# A nanobody against the UPF0102 protein COMX_03425

The surface this nanobody covers on COMX_03425, a UPF0102 protein from Commensalibacter, is made of one face of a helix, the loop and strand that follow it, and a stretch near the C-terminus. It mixes charged, aliphatic and aromatic side chains.

Target sequence: MKNSNQKLGMFAYHKGLSAENIVANYLIKQQWNILHKRFHNPYGEIDLIAKKENLLLFVEVKARKKMNDALAAISLHQQKRLLKAASYYLEYHYPEIENVRFDLIAIDQLGQIEHFENIILTEN

Starting nanobody, a VHH of 116 residues: QLQLVESGGGLVQAGGSMRLSCAASGTFRILWIGWHRQAPGKQRELVAKIDLGDIFYDDSVKGRFTISRDNTKNTVYLQMNSLKVEDTAVYYCAALVNNDGIKRYWGQGTQVTVSS

A model of the two together, with the target as the first chain:
């Protein structure tokens, strides 16, 4: 399992596939329905938008040199941008949906994937 | 569970003013809160919202409606001025909150009727 994911990531990297495409394929294998890649609106860009059952997923994709850098890479500023861009998407495309999640998926130079769920921390 | 309680609706003459209130009960952290409306036979539409401090208005109400929030009371207000018959609708409070997951909640709705 881990070896096939690593080999797939390395293969896709050598063929010039983007990090978003590699992550989208990973999510499809996790039975997500990919709705959008690199969705842009007035508040910014959302790297991936996916849906599974009654859950809408917004994904930040991070390409990095080493896997141990991942969580330090998502600042409060980036979190706020993602929330505003996602809120815009929700109001115009899925006004009825009740469940939403924000994930970070990191991919390194070797194509290894690390998936961090529920990355949005709200500070009042 | 979060409850959103609207108040302030009713009957008003065209050109008049009305203020809606939406009180959020519970210990939830609200990511955005705002108002939608639904006129008879029409789809529900966004009217105004406060999203992490930024305010949005639909073009049809810009300049006439003002949204504001009292964080100490966890309440959002919609001040509606220069009301038109076209503003007649059920007005719904809505919020996106983070409470062990991000969820959207709706209030029960309050009727606003603008008579000519």
């Amino acid at each position: 399992m881990k070896n096939s994911n690593q080999k797939l990531g390395m293969f896709a990297y050598h063929k010039g596939l983007s990090a978003e495409n590699i992550v989208a394929n990973y999510l499809i294998k996790q039975q997500w329905n990919i709705l959008h890649k690199r969705f842009h609106n007035p508040y910014g860009e959302i790297d991936l938008i996916a849906k599974k059952e009654n859950l809408l997923l917004f994904v930040e994709v991070k390409a990095r040199k080493k896997m141990n850098d991942a969580l330090a890479a998502i600042s409060l500023h980036q979190q706020k941008r993602l929330l505003k861009a996602a809120s815009y998407y929700l109001e115009y495309h899925y006004p009825e949906i009740e469940n939403v999640r924000f994930d970070l998926i990191a991919i390194d130079q070797l194509g290894q994937i690390e998936h961090f769920e529920n990355i949005i921390l709200t500070e009042n | 569970q979060l409850q959103l309680v609207e108040s302030g609706g009713g009957l008003v003459q065209a050109g008049g003013s009305m203020r809606l209130s939406c009180a959020a009960s519970g210990t939830f952290r609200i990511l955005w809160i705002g108002w939608h409306r639904q006129a008879p036979g029409k789809q529900r539409e966004l009217v105004a919202k406060i999203d992490l401090g930024d305010i949005f208005y639909d073009d049809s109400v810009k300049g006439r409606f003002t949204i504001s929030r009292d964080n100490t009371k966890n309440t959002v207000y919609l001040q509606m001025n220069s009301l038109k018959v076209e503003d007649t609708a059920v007005y719904y409070c809505a919020a996106l909150v983070n409470n062990d997951g991000i969820k959207r909640y709706w209030g029960q709705g309050t009727q606003v009727t603008v008579s000519s």

Every structure here is predicted, and the effect of each replacement is inferred from the modelled interface rather than measured. Residues are numbered sequentially along each chain, not by an antibody scheme. The starting nanobody, the initial running best, cannot be placed reliably on the target.

## CDR1 and CDR2 along the helix

With R29Y/W32F in place, the binder is predicted to outbind the starting design, and this becomes the running best. A defined complex appears, with CDR1 Phe32 against target Leu83 and Ser87, and Tyr29 against target Glu123. The smaller ring at position 32 may fit the helix more easily, but this design alone cannot separate the replacements.

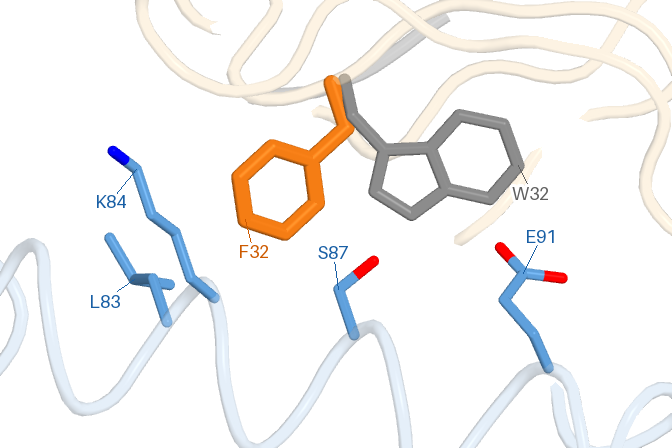
W32F near target Leu83, Lys84, Ser87 and Glu91, with the old side chain gray, the new one orange and target residues blue. The close-ups each come from a single predicted structure, whose polar contacts are dashed; some don't hold up in repeat predictions, and the text doesn't count them.

When K49H/D51Y is introduced, predicted binding declines. In the running best, CDR2 Lys49 hydrogen-bonds to target Ser87 and Asp51 lies against target Lys84, whereas the variant has no dependable placement. Histidine may be too short to reach the serine, or tyrosine too bulky at 51.

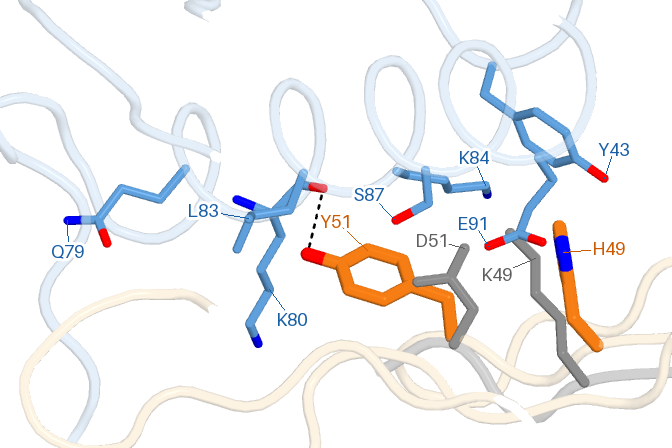
K49H/D51Y beside target Lys80, Leu83, Lys84, Ser87 and Glu91.

## CDR3 at the strand and neighbouring loops

The D51Y/I102Y variant is expected to bind less tightly than the running best. Besides changing the residue next to target Lys84, it replaces CDR3 Ile102, which pairs its backbone with target Val100 and nestles against target Val100, Phe102 and Ile120. The binding mode becomes uncertain, perhaps because a large ring crowds either site.

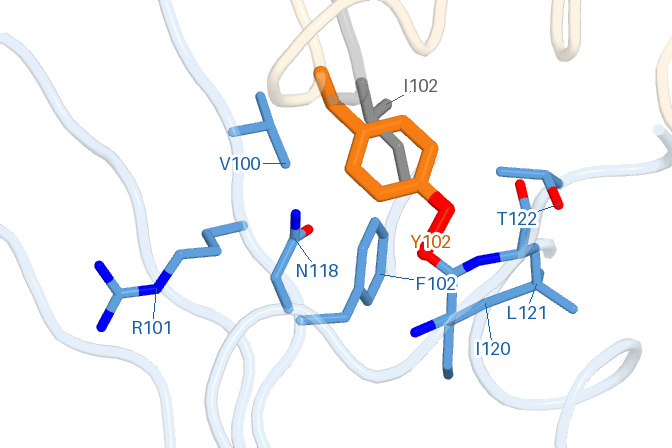
I102Y with target Val100, Phe102 and Ile120.

With L52A/I102T, the modelled binder underperforms the running best. Binder Leu52 normally covers target Lys80, Leu83 and Lys84, and alanine offers much less surface. Threonine keeps the branching of binder Ile102 but brings a hydroxyl to a hydrophobic patch. Either could explain why no clear complex emerges.

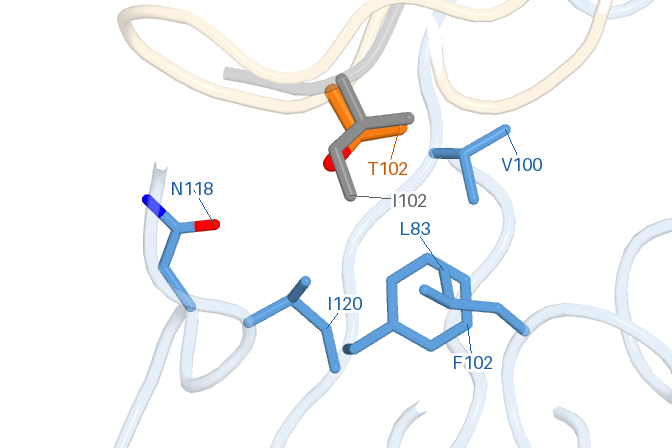
I102T among target Leu83, Val100, Phe102 and Ile120.

When F32D/I102T is introduced, computed binding falls steeply. Both replacements make hydrophobic contact residues polar, and the binder no longer settles convincingly. A carboxylate where binder Phe32 meets target Leu83 and Ser87 would probably be costly to bury, though its share of the loss is not isolated.

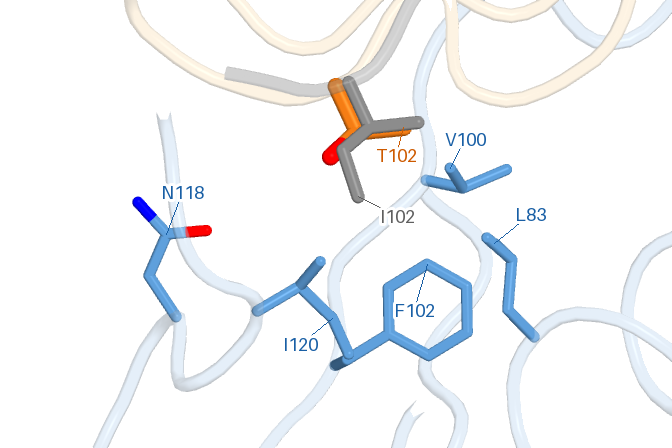
I102T facing target Val100, Phe102, Asn118 and Ile120.

The N98T design is predicted to bind less tightly than the running best. CDR3 Asn98 hydrogen-bonds to the backbone of target Leu121 and touches target Thr122. With threonine the placement is unreliable, suggesting that a short, branched hydroxyl side chain cannot stand in for the amide.

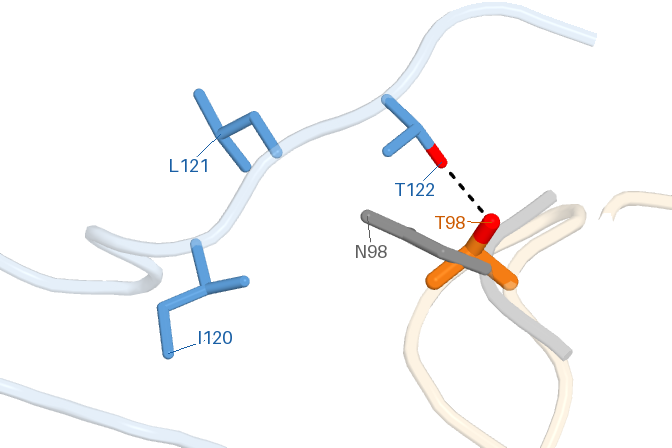
N98T beside target Ile120, Leu121 and Thr122.

With R104I in place, predicted binding falls far below the running best. CDR3 Arg104 forms a salt bridge with target Glu91, rests on target Pro95 while hydrogen-bonding to its backbone, and pairs main chain to main chain with target Glu98. Isoleucine has neither the reach nor the charge, a likely reason the model finds no firm arrangement.

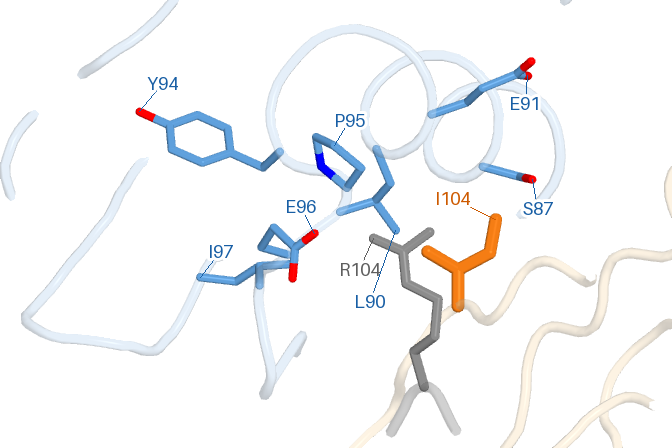
R104I near target Leu90, Glu91 and Pro95.

When F56I/R104I is introduced, modelled binding again drops sharply, and the complex is poorly defined. Binder Phe56 only grazes target Tyr43 and Tyr92 in the running best. Losing the arginine is already very damaging alone, so we learn little about isoleucine at 56.

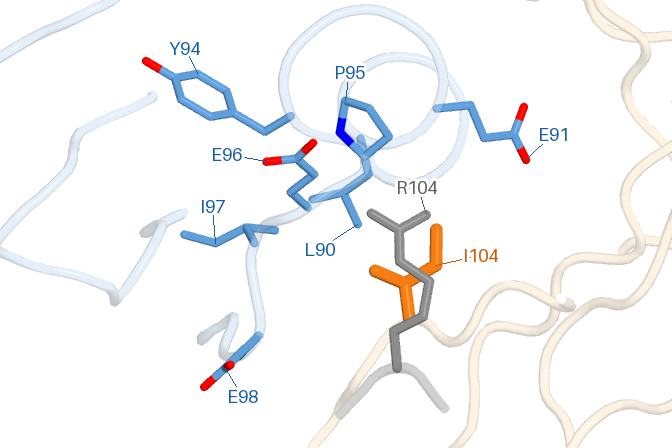
R104I with target Glu91, Pro95 and Glu98.

The N98Y variant is expected to bind far less tightly than the running best, and it cannot be positioned with confidence. As with threonine, the amide that reaches the backbone of target Leu121 is gone. The larger penalty suggests there is also little room for a ring.

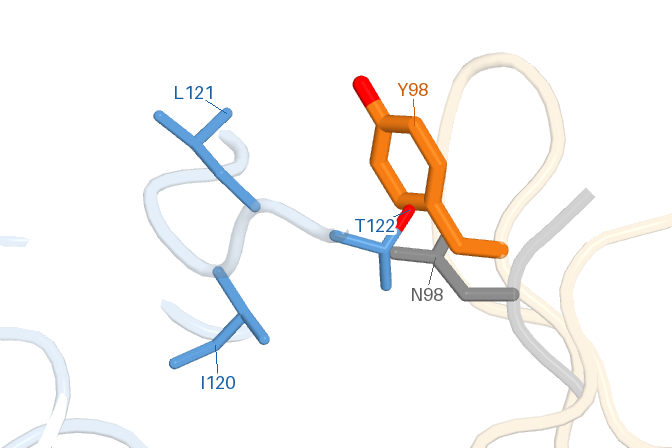
N98Y alongside target Ile120, Leu121 and Thr122.

## CDR2 on the helix face

With K49Y in place, the binder is predicted to outbind the running best, and the replacement is kept. The lysine's hydrogen bond to target Ser87 gives way to a ring lying against that residue. Binder Leu46 now meets target Glu91, Phe56 meets target Tyr88, and Asp58 hydrogen-bonds to target Tyr92, while some packing against target Leu83, Lys84 and Ile120 is lost. The gain may come from better seating at the helix's C-terminal end.

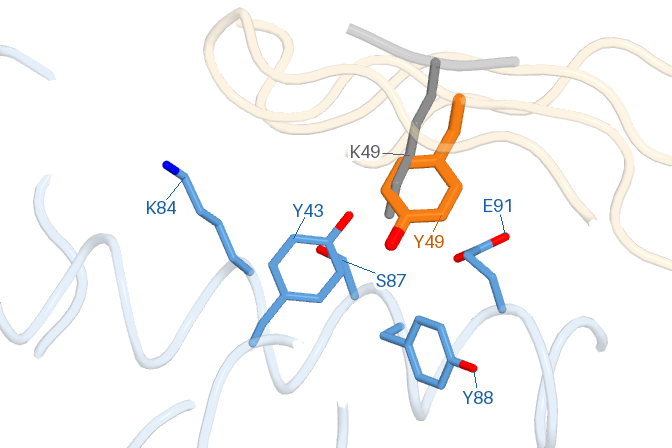
K49Y against target Ser87, Tyr88 and Glu91.

When D51I is added, computed binding improves greatly, giving a new running best. Binder Asp51 touches target Lys84 and hydrogen-bonds to target Ser87; isoleucine makes van der Waals contact with both, while binder Asn98 slips off target Thr122. An acid beside a lysine looks attractive, but no salt bridge is modelled there. The site seems to prefer a compact hydrophobic group, plausibly against the lysine's methylenes.

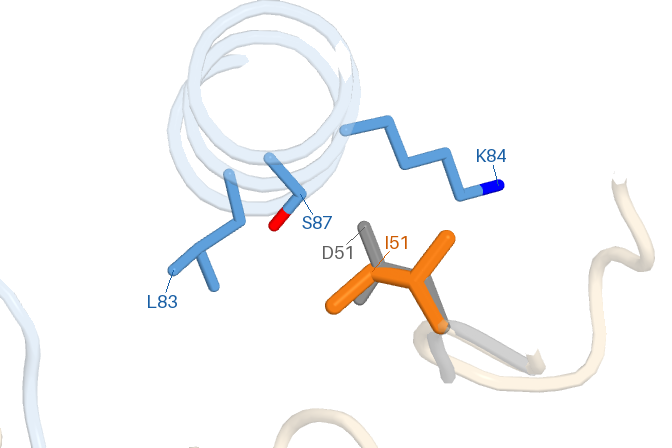
D51I next to target Leu83, Lys84 and Ser87.

The D58F design is predicted to bind far less tightly than the running best. Phenylalanine still touches target Tyr92 but cannot make the aspartate's hydrogen bond to it. Binder Phe56 also leaves target Tyr88 and Tyr92, and Ile51 leaves target Ser87. Added CDR3 contacts apparently do not make up for this disturbance.

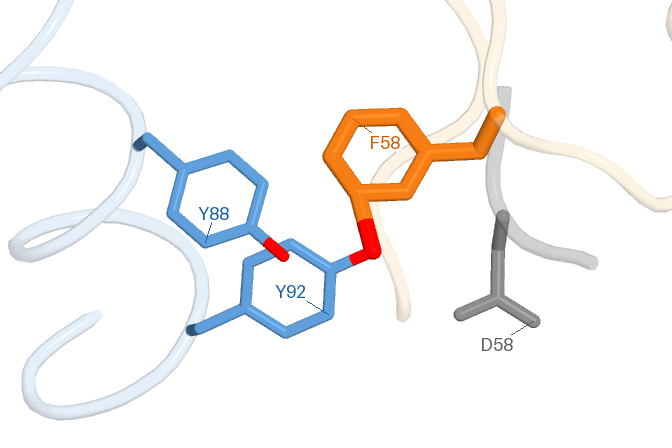
D58F with target Tyr88 and Tyr92.

With Y49F/F56V, the modelled binder underperforms the running best. The ring at 49 stays against target Glu91, but binder Val56 touches target Tyr43 instead of Tyr88 and Tyr92. Binder Arg44 loses its salt bridge to target Glu96, although Arg104 gains contacts nearby. The missing hydroxyl, the smaller side chain at 56, or both could be responsible.

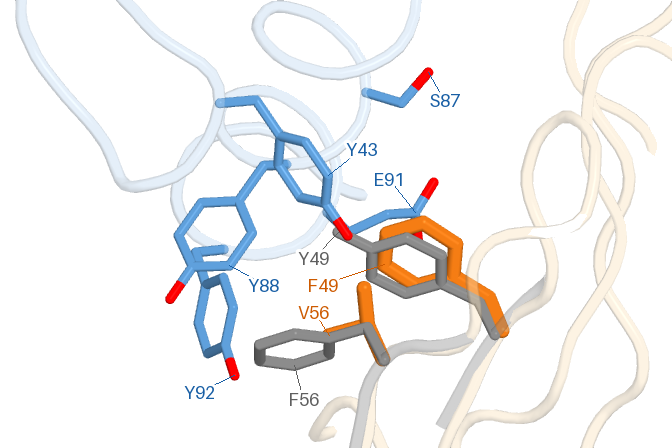
Y49F/F56V among target Tyr43, Tyr88, Glu91 and Tyr92.

## The loop after the helix and the C-terminal tail

When R104M is introduced, predicted binding declines severely, and no trustworthy complex remains. Methionine is long and flexible, but cannot reproduce the arginine's salt bridge to target Glu91 or its hydrogen bond to the backbone of target Pro95. Taken with isoleucine, this points to the guanidinium group as what matters.

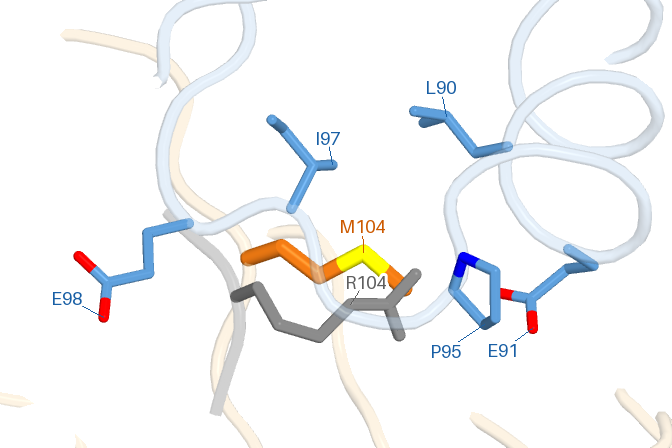
R104M near target Glu91, Pro95 and Glu98.

The Y29R reversion is expected to bind about as tightly as the running best, which keeps its tyrosine. Where the ring rests on target Glu123, arginine hydrogen-bonds to that residue's backbone and also touches target Asn124. Binder Asn98 gains a hydrogen bond to the backbone of target Ile120. This tolerance hints that W32F mattered more in the first design, although the background has since changed.

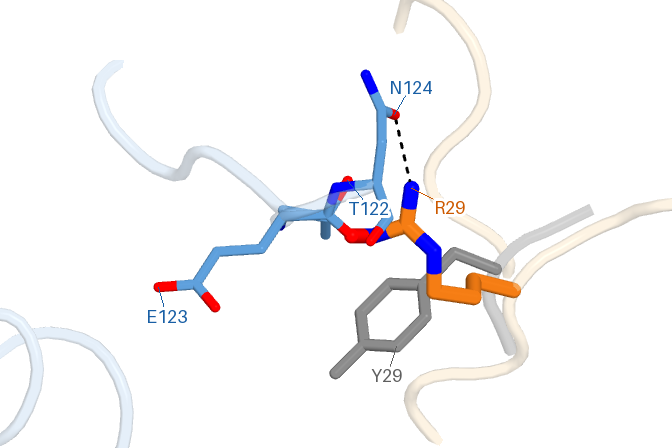
Y29R beside target Thr122, Glu123 and Asn124.

## The middle and N-terminal end of the helix

With F32Y/Y49F in place, the binder is predicted to fall well short of the running best. A hydroxyl in effect moves from one ring to another, and the binder shifts. Both rings previously touch target Glu91; now Tyr32 lies on target Ser87 and Phe49 has no persistent partner. CDR2 gains polar contacts with target Lys80, but framework contacts with target Tyr92 and Glu96 are lost. The hydroxyl's location may help set how the nanobody sits.

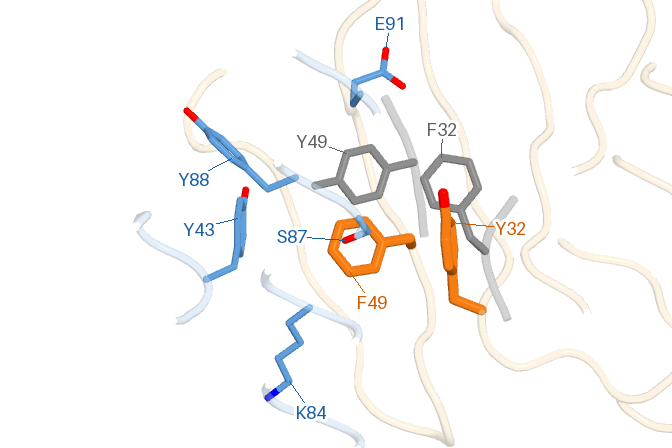
F32Y/Y49F along target Lys84, Ser87, Tyr88 and Glu91.

When L52V is introduced, computed binding declines. Leucine spans target Lys80, Leu83 and Lys84, whereas valine reaches only Lys80, and binder Tyr49 loses touch with target Glu91. The shorter side chain seems to give up packing without supplying a new kind of interaction.

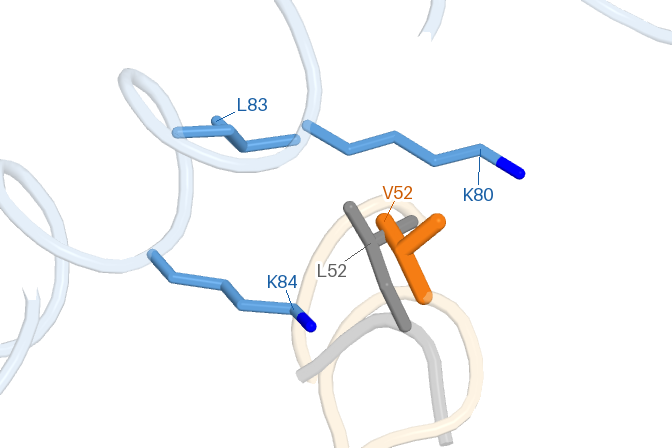
L52V with target Lys80, Leu83 and Lys84.

The L52D/F56I variant is predicted to bind more tightly and becomes the running best. Like valine, binder Asp52 reaches only target Lys80, but it adds a salt bridge. Binder Ile56 trades target Tyr88 and Tyr92 for Tyr43. Binder Phe32 gains target Ser87 and Leu90, and Tyr49 hydrogen-bonds to that serine as binder Ile51 leaves it. The charge pair is an appealing explanation, but neither replacement is tested alone.

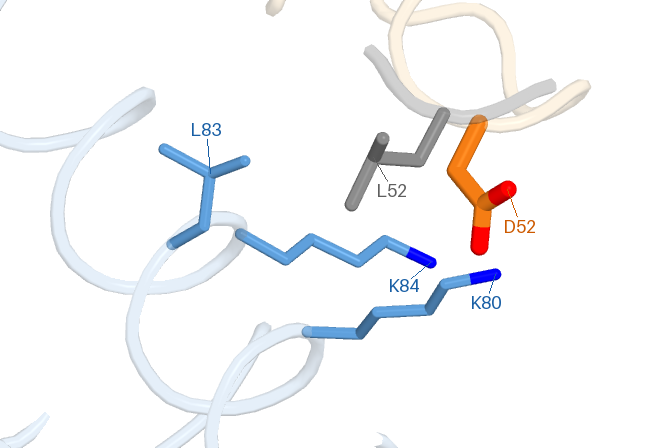
L52D facing target Lys80, Leu83 and Lys84.

With I55L in place, the modelled binder matches the running best, and the replacement is not kept. Neither side chain makes lasting contact with the target, which probably explains the indifference.

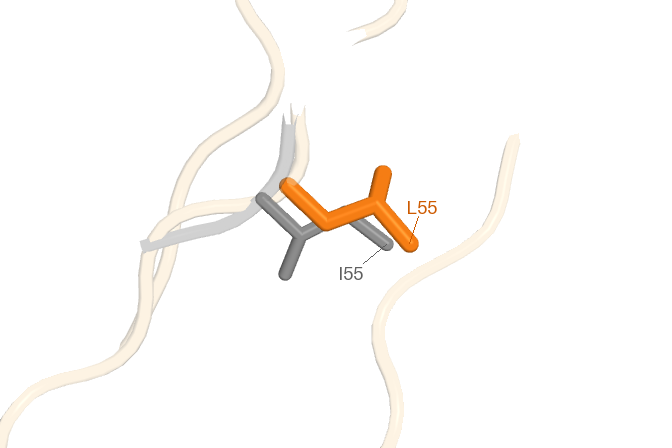
I55L, with no target residue close enough to be drawn.

## The whole interface

The best design overall carries R29Y/W32F/K49Y/D51I/L52D/F56I. It has a confidently modelled interface and is predicted to bind far better than the start.

Final sequence: QLQLVESGGGLVQAGGSMRLSCAASGTFYILFIGWHRQAPGKQRELVAYIIDGDIIYDDSVKGRFTISRDNTKNTVYLQMNSLKVEDTAVYYCAALVNNDGIKRYWGQGTQVTVSS

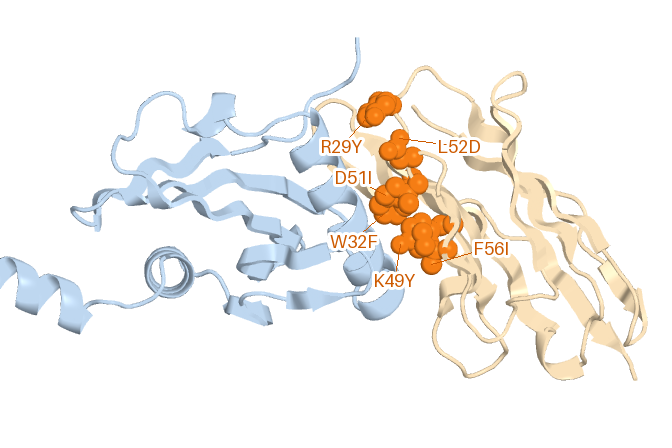
The final complex, with the target pale blue, the binder pale orange and the side chains that differ from the start as orange spheres.

Along the helix, the predictions favor a hydrophobic centre with polar edges. Binder Phe32 and Tyr49 set rings against target Ser87 and Glu91, and binder Ile51 puts a compact aliphatic group against target Leu83 and Lys84. At one edge, binder Asp52 and Asp54 pair with target Lys80 and Lys84; at the other, binder Asp58 hydrogen-bonds to target Tyr92.

In CDR3 they favor Arg104 to bridge target Glu91 and the following loop, Asn98 to bond with the backbone of the target's tail, and probably Ile102 against target Val100 and Phe102, though that position changes only alongside others. Binder positions 29 and 55 tolerate the alternatives tried.

The predictions argue against an uncharged residue at binder position 104, threonine or tyrosine at 98, phenylalanine at 58, and a smaller nonpolar residue at 52. From paired replacements, and so less certainly, they also argue against added polarity at 32 or 102, tyrosine at 51, and removing the hydroxyl of binder Tyr49.